# A nanobody against a DnaB-like helicase N-terminal domain

The starting design is a nanobody that sits against the helices of a DnaB-like helicase N-terminal domain-containing protein from Pseudomonas aeruginosa. CDR2 supplies much of the interface, helped by CDR1, CDR3 and the framework.

Target sequence: MSVLELTPPHSVEAEQGVLGGLMLDNAAWDIVGDQLQKEDFFRHEHRLIFTAISELAAKDAPFDVVTVSEAIEDLPEAGGRGAPRPRPAHPPAR

Starting design: QVQLQESGGGLVQPGGSLRLSCAASGDISTLRIMGWYRQSPGKQRELVATIFSFGGIVHVYSVKGRFTISRENAKNAWYLQMNSLKPEDTGVYYCHADQPGRPPSWGQGTQVTVSS

Computed backbone of the complex, before any changes:
């Protein structure tokens, strides 16, 4: 895995790029899916997207922005109709 | 089905900037996704960036730090600000949207050409 070195993303932009890359090239899941988990994403929104990708990949279904958006509607974490605002994470010193 | 119309494409030198706009015929607050794809000559249409209704944003890695997607619900529009353009960014850019229970909607496309 050369592009990201498979360390957890460290910024909002990095998280956006990993998720977009997976939806652009579903085959990257063969590498990313073994090395990242939803908890490696800082933003709640990105955890939702990653969870949806993981579930679609487990079914051998394609994951693109449409199928991911549909899958997210069924996730308990999304609230189904208007997710409650997640509590802010404890702000670590880093 | 919502109708989409792109604008803002054109010819620009490398390093230049363009701002694409997508105007929607209806209330964009009902859309699940609002995004942009592009198609370069001889290639398949590919994702560039998308906003999900819940606020999540994704983009492809090749545009990281250069392109910014945004939306204006009051104007029923979303945008792609493209900075530091490269010849590799040349292509037809399509806006893209999805609604529950309906097929995805596409605009007609706007040409972006980046050449020295």
């Amino acid at each position: 895995m050369s592009v990201l070195e498979l360390t957890p993303p460290h910024s909002v932009e990095a998280e956006q790029g990993v998720l977009g890359g997976l939806m652009l090239d579903n085959a990257a899941w063969d590498i990313v899916g073994d090395q990242l988990q939803k908890e490696d994403f800082f933003r709640h929104e990105h955890r939702l997207i990653f969870t949806a990708i993981s579930e679609l990949a487990a079914k051998d279904a394609p994951f693109d922005v449409v199928t991911v958006s549909e899958a997210i509607e069924d996730l308990p974490e999304a609230g189904g109709r208007g997710a409650p605002r997640p509590r802010p994470a404890h702000p670590p010193a880093r | 089905q919502v109708q989409l119309q792109e604008s803002g494409g054109g010819l620009v030198q490398p390093g230049g900037s363009l701002r694409l706009s997508c105007a929607a015929s209806g209330d964009i607050s009902t859309l699940r996704i609002m995004g942009w794809y592009r198609q370069s000559p001889g290639k398949q249409r590919e994702l560039v960036a998308t906003i999900f209704s819940f606020g999540g944003i994704v983009h492809v890695y090749s545009v990281k730090g250069r392109f910014t997607i945004s939306r204006e619900n009051a104007k029923n529009a979303w945008y792609l600000q493209m900075n530091s353009l490269k010849p590799e960014d040349t292509g037809v850019y399509y806006c893209h949207a999805d609604q529950p229970g309906r097929p995805p909607s596409w605009g007609q496309g706007t040409q972006v050409t980046v050449s020295s």

Numbering is sequential along each chain, and residues belong to the binder unless marked as the target's. Phe52, Phe54 and Val58 cover a largely hydrophobic surface, Arg32 pairs with target Glu70 and Glu73, and His59 shares a backbone hydrogen bond with target Gln16.

All structures and binding effects here are computed, not measured, and may be mistaken. Each step is compared with the parent, the best design so far.

## CDR1 and CDR2 across the helical face

Step 1 changes Ile33 to Gln, Phe54 to Arg, Gly56 to Ala and Ile57 to Val. Ile33 contacts target Val65 and Val66, Phe54 target Glu45, Leu48, Ile49 and Ile72, and Ile57 target Gln16, while Gly56 grazes target Glu45. Predicted binding is much weaker, with no reliable placement of the nanobody. Polar groups on hydrophobic surface may contribute, though no substitution is isolated.

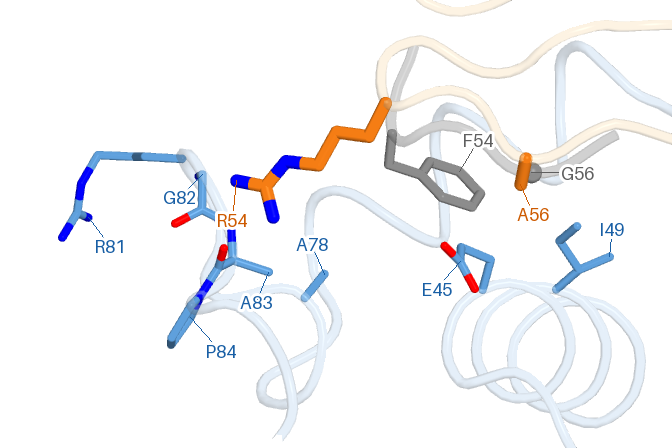
Phe54 to Arg and Gly56 to Ala, overlaid on the parent's pose near target Glu45 and Ile49, with old side chains gray, new ones orange and target residues blue. Only one of the repeated predictions is pictured each time, with dashes for its possible hydrogen bonds; some don't hold up in repeat predictions, and the text doesn't count them.

Step 2 changes Arg32 to Tyr, replacing the residue that forms salt bridges with target Glu70 and Glu73. The predicted effect is strongly negative. No dependable complex emerges, perhaps because a rigid, neutral ring suits this acidic patch in neither shape nor charge.

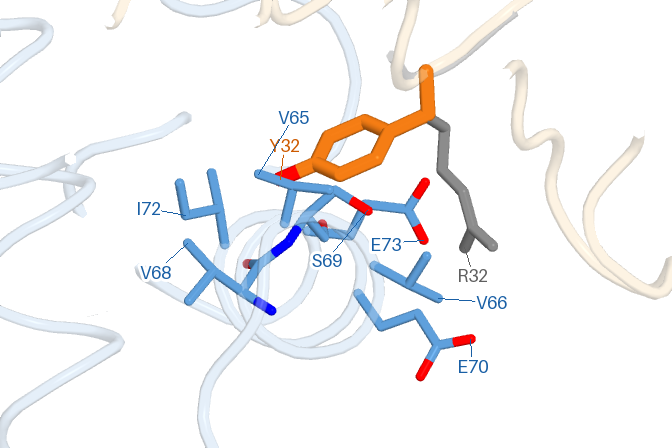
Arg32 to Tyr, overlaid near target Glu70 and Glu73.

Step 3 combines Thr50 to Phe, Gly55 to Tyr, Val58 to Trp and His59 to Asn. Thr50 meets target Val65, Gly55 skims target Glu45, Val58 covers target Leu19, Gly20 and Met23, and His59 bonds to target Gln16. The set is predicted to be very damaging and leaves the binding mode uncertain. Three new aromatic side chains plausibly overcrowd the interface.

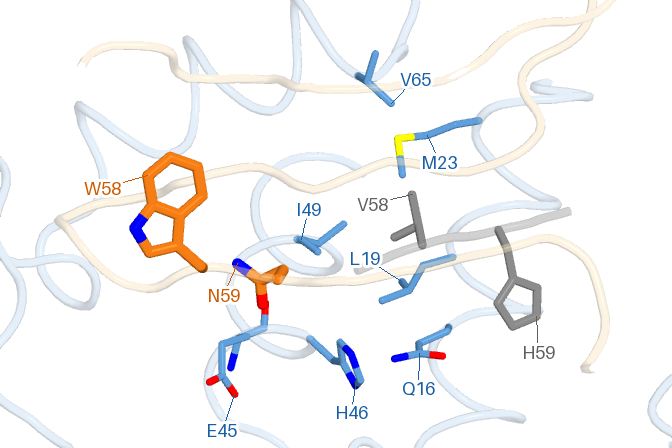
His59 to Asn and Val58 to Trp, overlaid near target Gln16, Leu19 and Met23.

Step 4 changes Arg32 to Gln, Phe52 to Pro, Ile57 to Leu and His59 to Trp. Arg32 holds the salt bridges, Phe52 rests on target Ile49, Val65, Val68 and Ser69, and the other two contact target Gln16. Predicted binding is far weaker, and new contacts cannot be assigned. Proline could distort CDR2 while removing a central ring, but the causes are not separable.

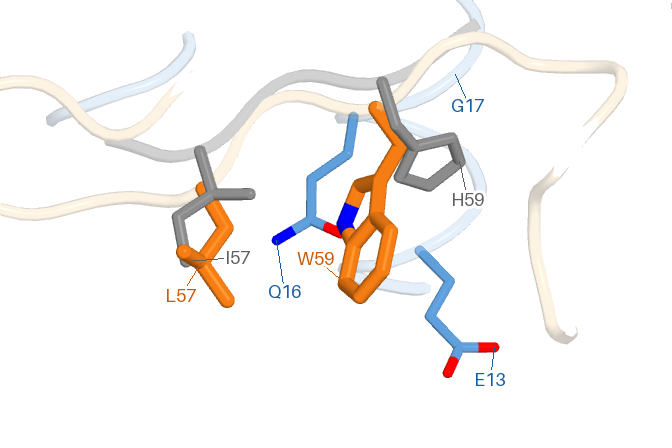
His59 to Trp and Ile57 to Leu, overlaid near target Glu13 and Gln16.

## The hydrophobic surface around target Val65 and Ile49

Step 5 changes Ile33 to Phe, at a CDR1 position lying against target Val65 and Val66. Predicted binding is stronger, and this design becomes the parent. Phe33 keeps both valines and reaches target Ser69. The broader ring probably covers this helix better, outweighing the loss of contacts between Arg32 and target Glu70 and between Leu47 and target Val65.

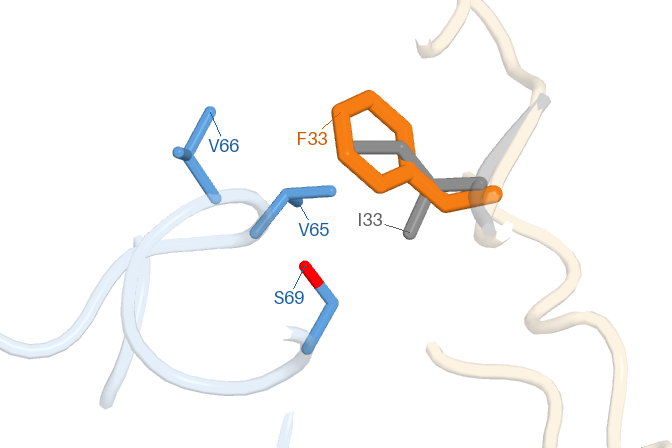
Ile33 to Phe beside target Val65, Val66 and Ser69.

Step 6 changes Phe52 to Ser. In the parent, this CDR2 ring spans target Met23, Ile49, Val65, Val68 and Ser69. The substitution is predicted to be severely damaging, and no trustworthy arrangement is found. A small hydroxyl side chain likely leaves the hydrophobic center unfilled.

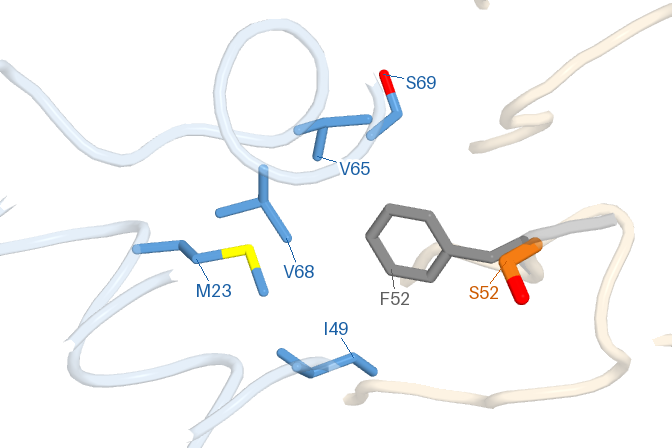
Phe52 to Ser, overlaid near target Met23, Ile49 and Val65.

Step 7 changes Phe54 to Asn, replacing the ring that lies on target Glu45, Leu48, Ile49 and Ile72. The predicted effect is negative. Asn54 retains only target Glu45, hydrogen bonding to its backbone. Phe52 picks up target Ile72, Arg32 regains target Glu70 and the Ile57 backbone bonds to target His46, while Phe33 loses target Ser69. These adjustments apparently cannot replace the lost nonpolar contact.

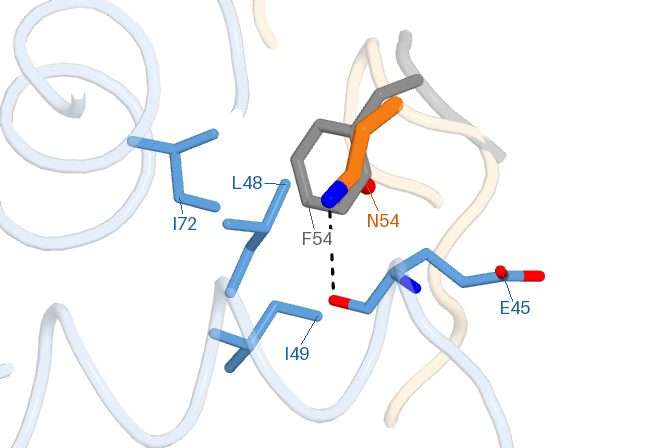
Phe54 to Asn beside target Glu45, Leu48, Ile49 and Ile72.

## The CDR2 turn and the strand beside target Gln16

Step 8 changes Gly55 to Lys, where the glycine only brushes target Glu45. Predicted binding is much weaker, with no settled position for the binder. Despite the nearby negative charge, the turn may need glycine's small size or backbone freedom.

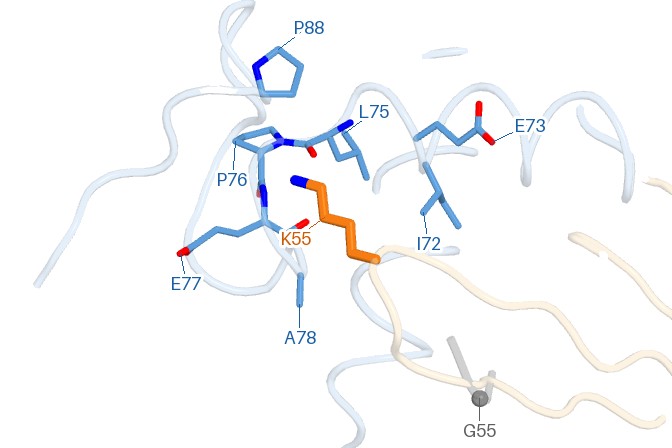
Gly55 to Lys, overlaid near target Ile72, Glu73 and Glu77.

Step 9 combines Thr50 to Asn, Phe54 to Trp, Ile57 to Leu and Val58 to Met. The old residues contact, respectively, the target's Val65, Leu48 region, Gln16 and Leu19 region. The predicted effect is strongly negative, and the interface is unresolved. Three substitutions stay hydrophobic, suggesting that shape matters, although Asn50 could also be responsible.

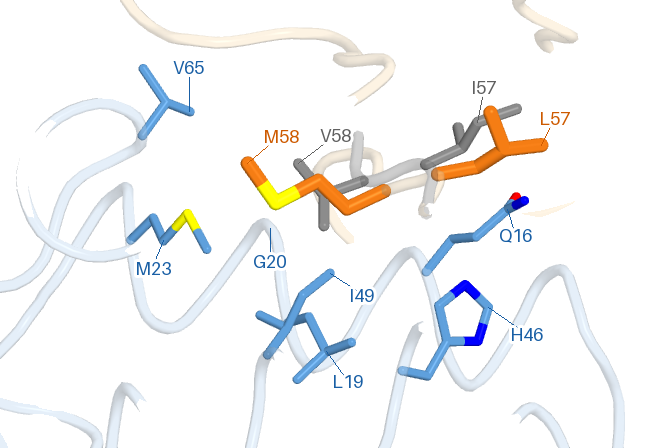
Val58 to Met and Ile57 to Leu beside target Gln16, Leu19 and Met23.

Step 10 changes Arg32 to Lys, Phe33 to Ile, Val58 to Ile and Pro104 to Val. Arg32 pairs with target Glu73, Phe33 covers target Val65, Val66 and Ser69, Val58 meets target Leu19, Gly20 and Met23, and Pro104 in CDR3 touches target Val66. Predicted binding is far weaker. Lys32 and Ile58 preserve their positions' contacts, but Ile33 loses target Ser69 and Val104 hardly reaches target Val66. Leu47 regains target Val65, and backbone hydrogen bonds form to target His46 and Glu13. The contacts do not explain so large a drop.

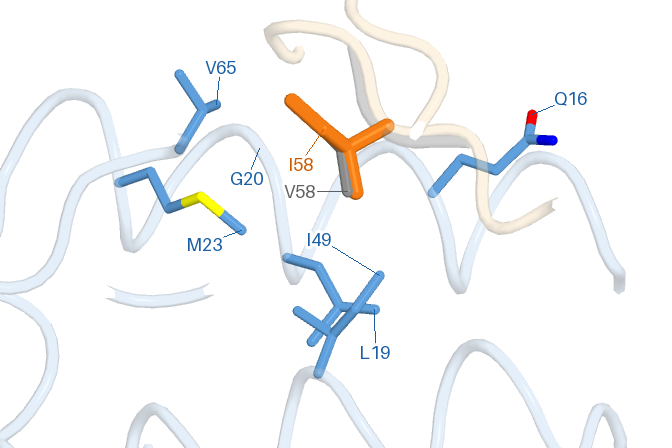
Val58 to Ile beside target Leu19, Gly20 and Met23.

Step 11 changes Thr30 to Ile, His59 to Asn, Asp98 to Leu and Pro100 to Lys. Of these, only His59 has steady contacts in the parent, with target Glu13 and Gln16. The set is predicted to be advantageous, and all four substitutions pass into the new parent.

Asn59 keeps just the backbone bond to target Gln16, Leu98 lightly contacts target Val66 and Ser69, and Ile30 and Lys100 make no lasting contact. Leu47 gains target Val65, the Ile57 backbone bonds to target His46, Val58 trades target Gly20 for target Ile49, and Lys64 loses target Glu13. Removing Asp98, close to target Glu70 in the starting design, may ease repulsion, but no single substitution can be credited.

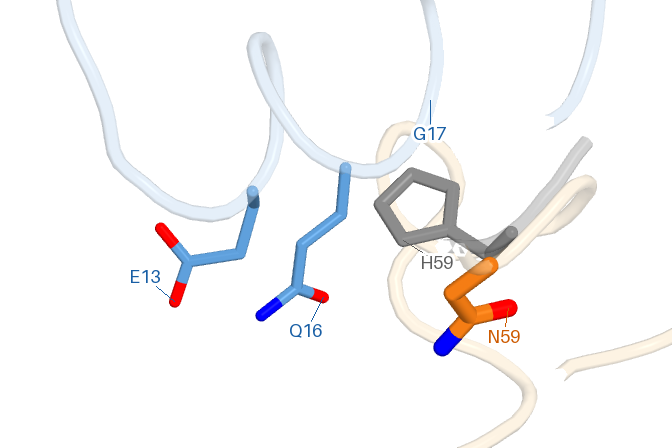
His59 to Asn beside target Glu13, Gln16 and Gly17.

## CDR2 around target Glu45, His46 and Ile49

Step 12 combines Arg32 to Tyr, Thr50 to Ile, Phe54 to Tyr and Gly56 to Ser. The first three contact the target's Glu73, Val65 and Leu48 region, respectively, while Gly56 skims target Glu45, His46 and Ile49. The predicted effect is strongly negative, without a credible docking geometry. Tyr32 alone was predicted to be very damaging earlier, so it may be enough to explain this.

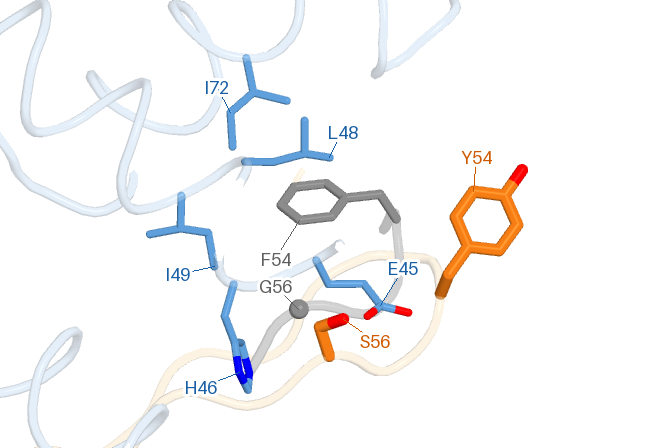
Phe54 to Tyr and Gly56 to Ser, overlaid near target Glu45, His46 and Leu48.

Step 13 changes Phe33 to Met, Phe52 to Tyr, Val58 to Trp and Asn59 to Leu. Both rings contact target Val65 and Ser69, Val58 meets target Leu19, Met23 and Ile49, and Asn59 bonds to target Gln16. Predicted binding is much weaker, and the placement is unreliable. Trp58, shared with step 3, may be too bulky, though it is never tested alone.

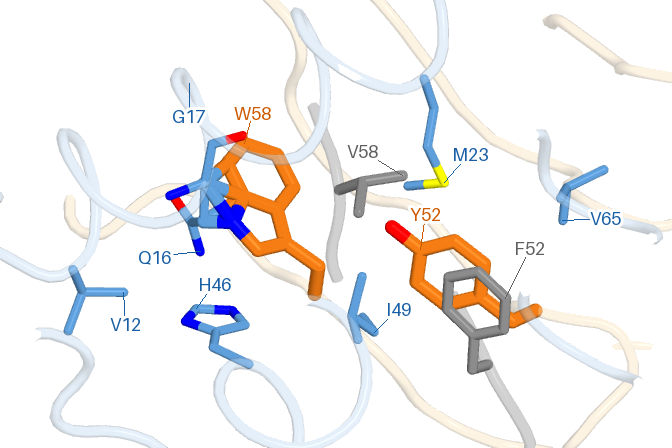
Phe52 to Tyr and Val58 to Trp beside target Met23, Ile49 and Val65.

Step 14 changes Gly56 to Thr, at a point of faint contact with target Glu45, His46 and Ile49. This is predicted to be highly damaging and yields no convincing complex. A branched side chain probably crowds the target helix or strains the turn.

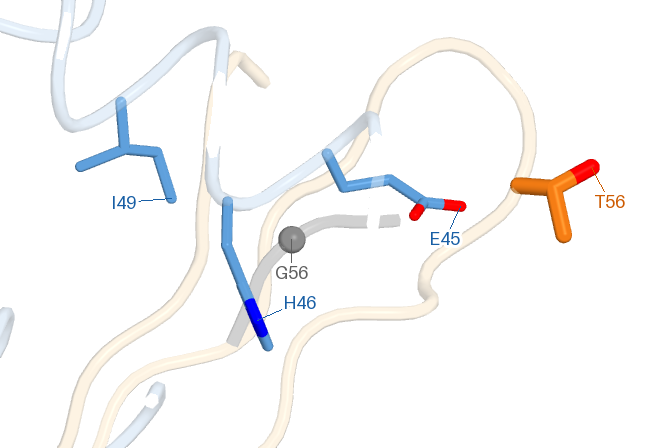
Gly56 to Thr, overlaid near target Glu45, His46 and Ile49.

Step 15 changes Gly55 to Asn, at the edge of target Glu45. The predicted effect is strongly negative, leaving the contacts undefined. Asparagine can often stand in for glycine in turns, so this result, together with Lys55, suggests little tolerance for a side chain here.

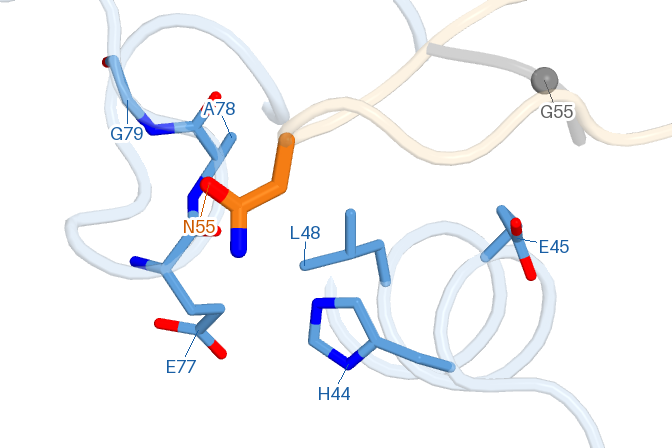
Gly55 to Asn, overlaid near target His44, Glu45 and Leu48.

Step 16 changes Ile57 to Asp. The isoleucine leans on target Gln16, and its backbone bonds to target His46. Predicted binding is far weaker. The nanobody shifts, leaving Asp57 in glancing contact with target Arg43. Val58 leaves target Leu19 and Met23 and Asn59 loses its backbone bond, although new contacts appear, including Tyr37 with target Val65. A carboxylate here seems to unseat the whole strand.

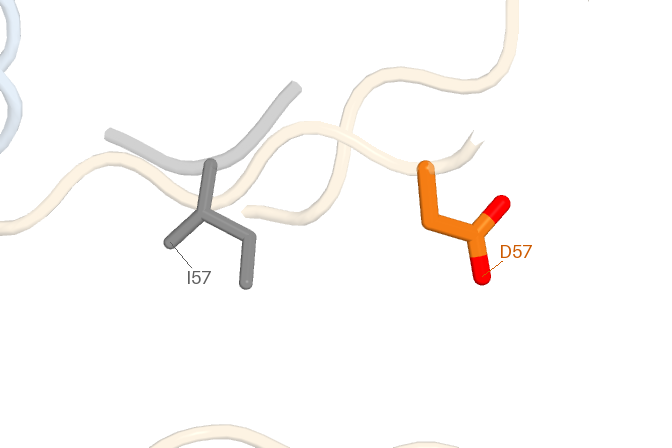
Ile57 to Asp, with the parent laid onto the variant's pose.

## The acidic patch at target Glu73

Step 17 changes Arg32 to Glu, reversing the charge that pairs with target Glu73. Predicted binding is weaker. Glu32 sits near that same carboxylate, so repulsion likely replaces attraction. The penalty is smaller than for Tyr32 in an earlier parent, which charge alone does not explain.

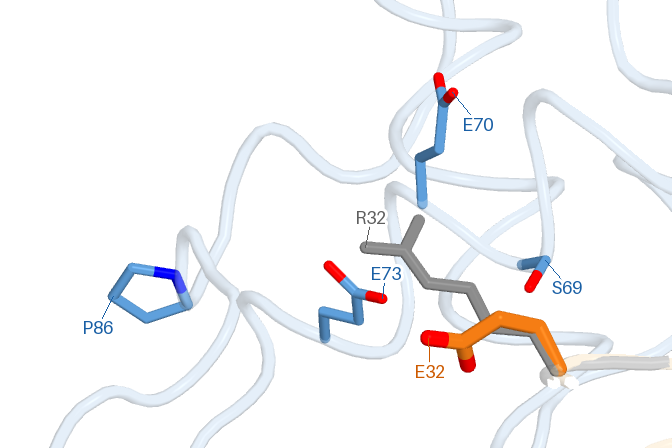
Arg32 to Glu beside target Glu70 and Glu73.

## The whole interface

The best design comes from step 11 and carries Thr30 to Ile, Ile33 to Phe, His59 to Asn, Asp98 to Leu and Pro100 to Lys. Its predicted binding is far stronger than the starting design's, with moderate confidence in the modelled interface.

Final design: QVQLQESGGGLVQPGGSLRLSCAASGDISILRFMGWYRQSPGKQRELVATIFSFGGIVNVYSVKGRFTISRENAKNAWYLQMNSLKPEDTGVYYCHALQKGRPPSWGQGTQVTVSS

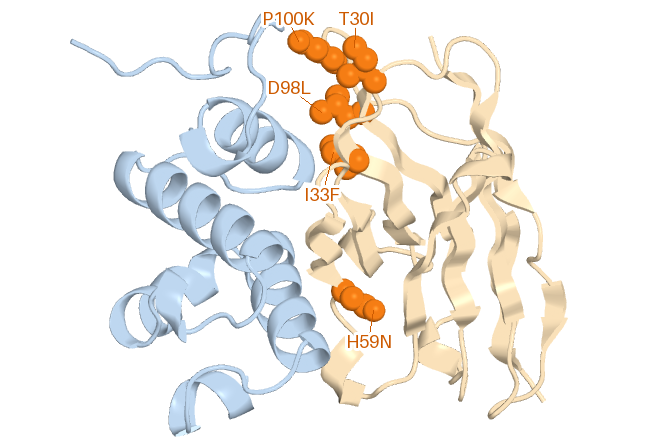
The final complex, with the target pale blue, the binder pale orange and side chains that differ from the start as orange spheres.

The predictions favor phenylalanines at binder positions 33, 52 and 54, covering the hydrophobic surface around target Ile49, Val65 and Ile72, with Arg32 alongside to pair with target Glu73. They also favor glycines at 55 and 56 and isoleucine at 57, leading into a strand whose backbone bonds to target His46 and Gln16. Modestly sized Thr50, Val58 and Asn59 and an uncharged Leu98 fit this picture, but their support comes only from combined substitutions. The changes to avoid, on these predictions, are small polar replacements for the CDR2 rings, side chains on the glycine turn, an acid at 57, and tyrosine or glutamate at 32.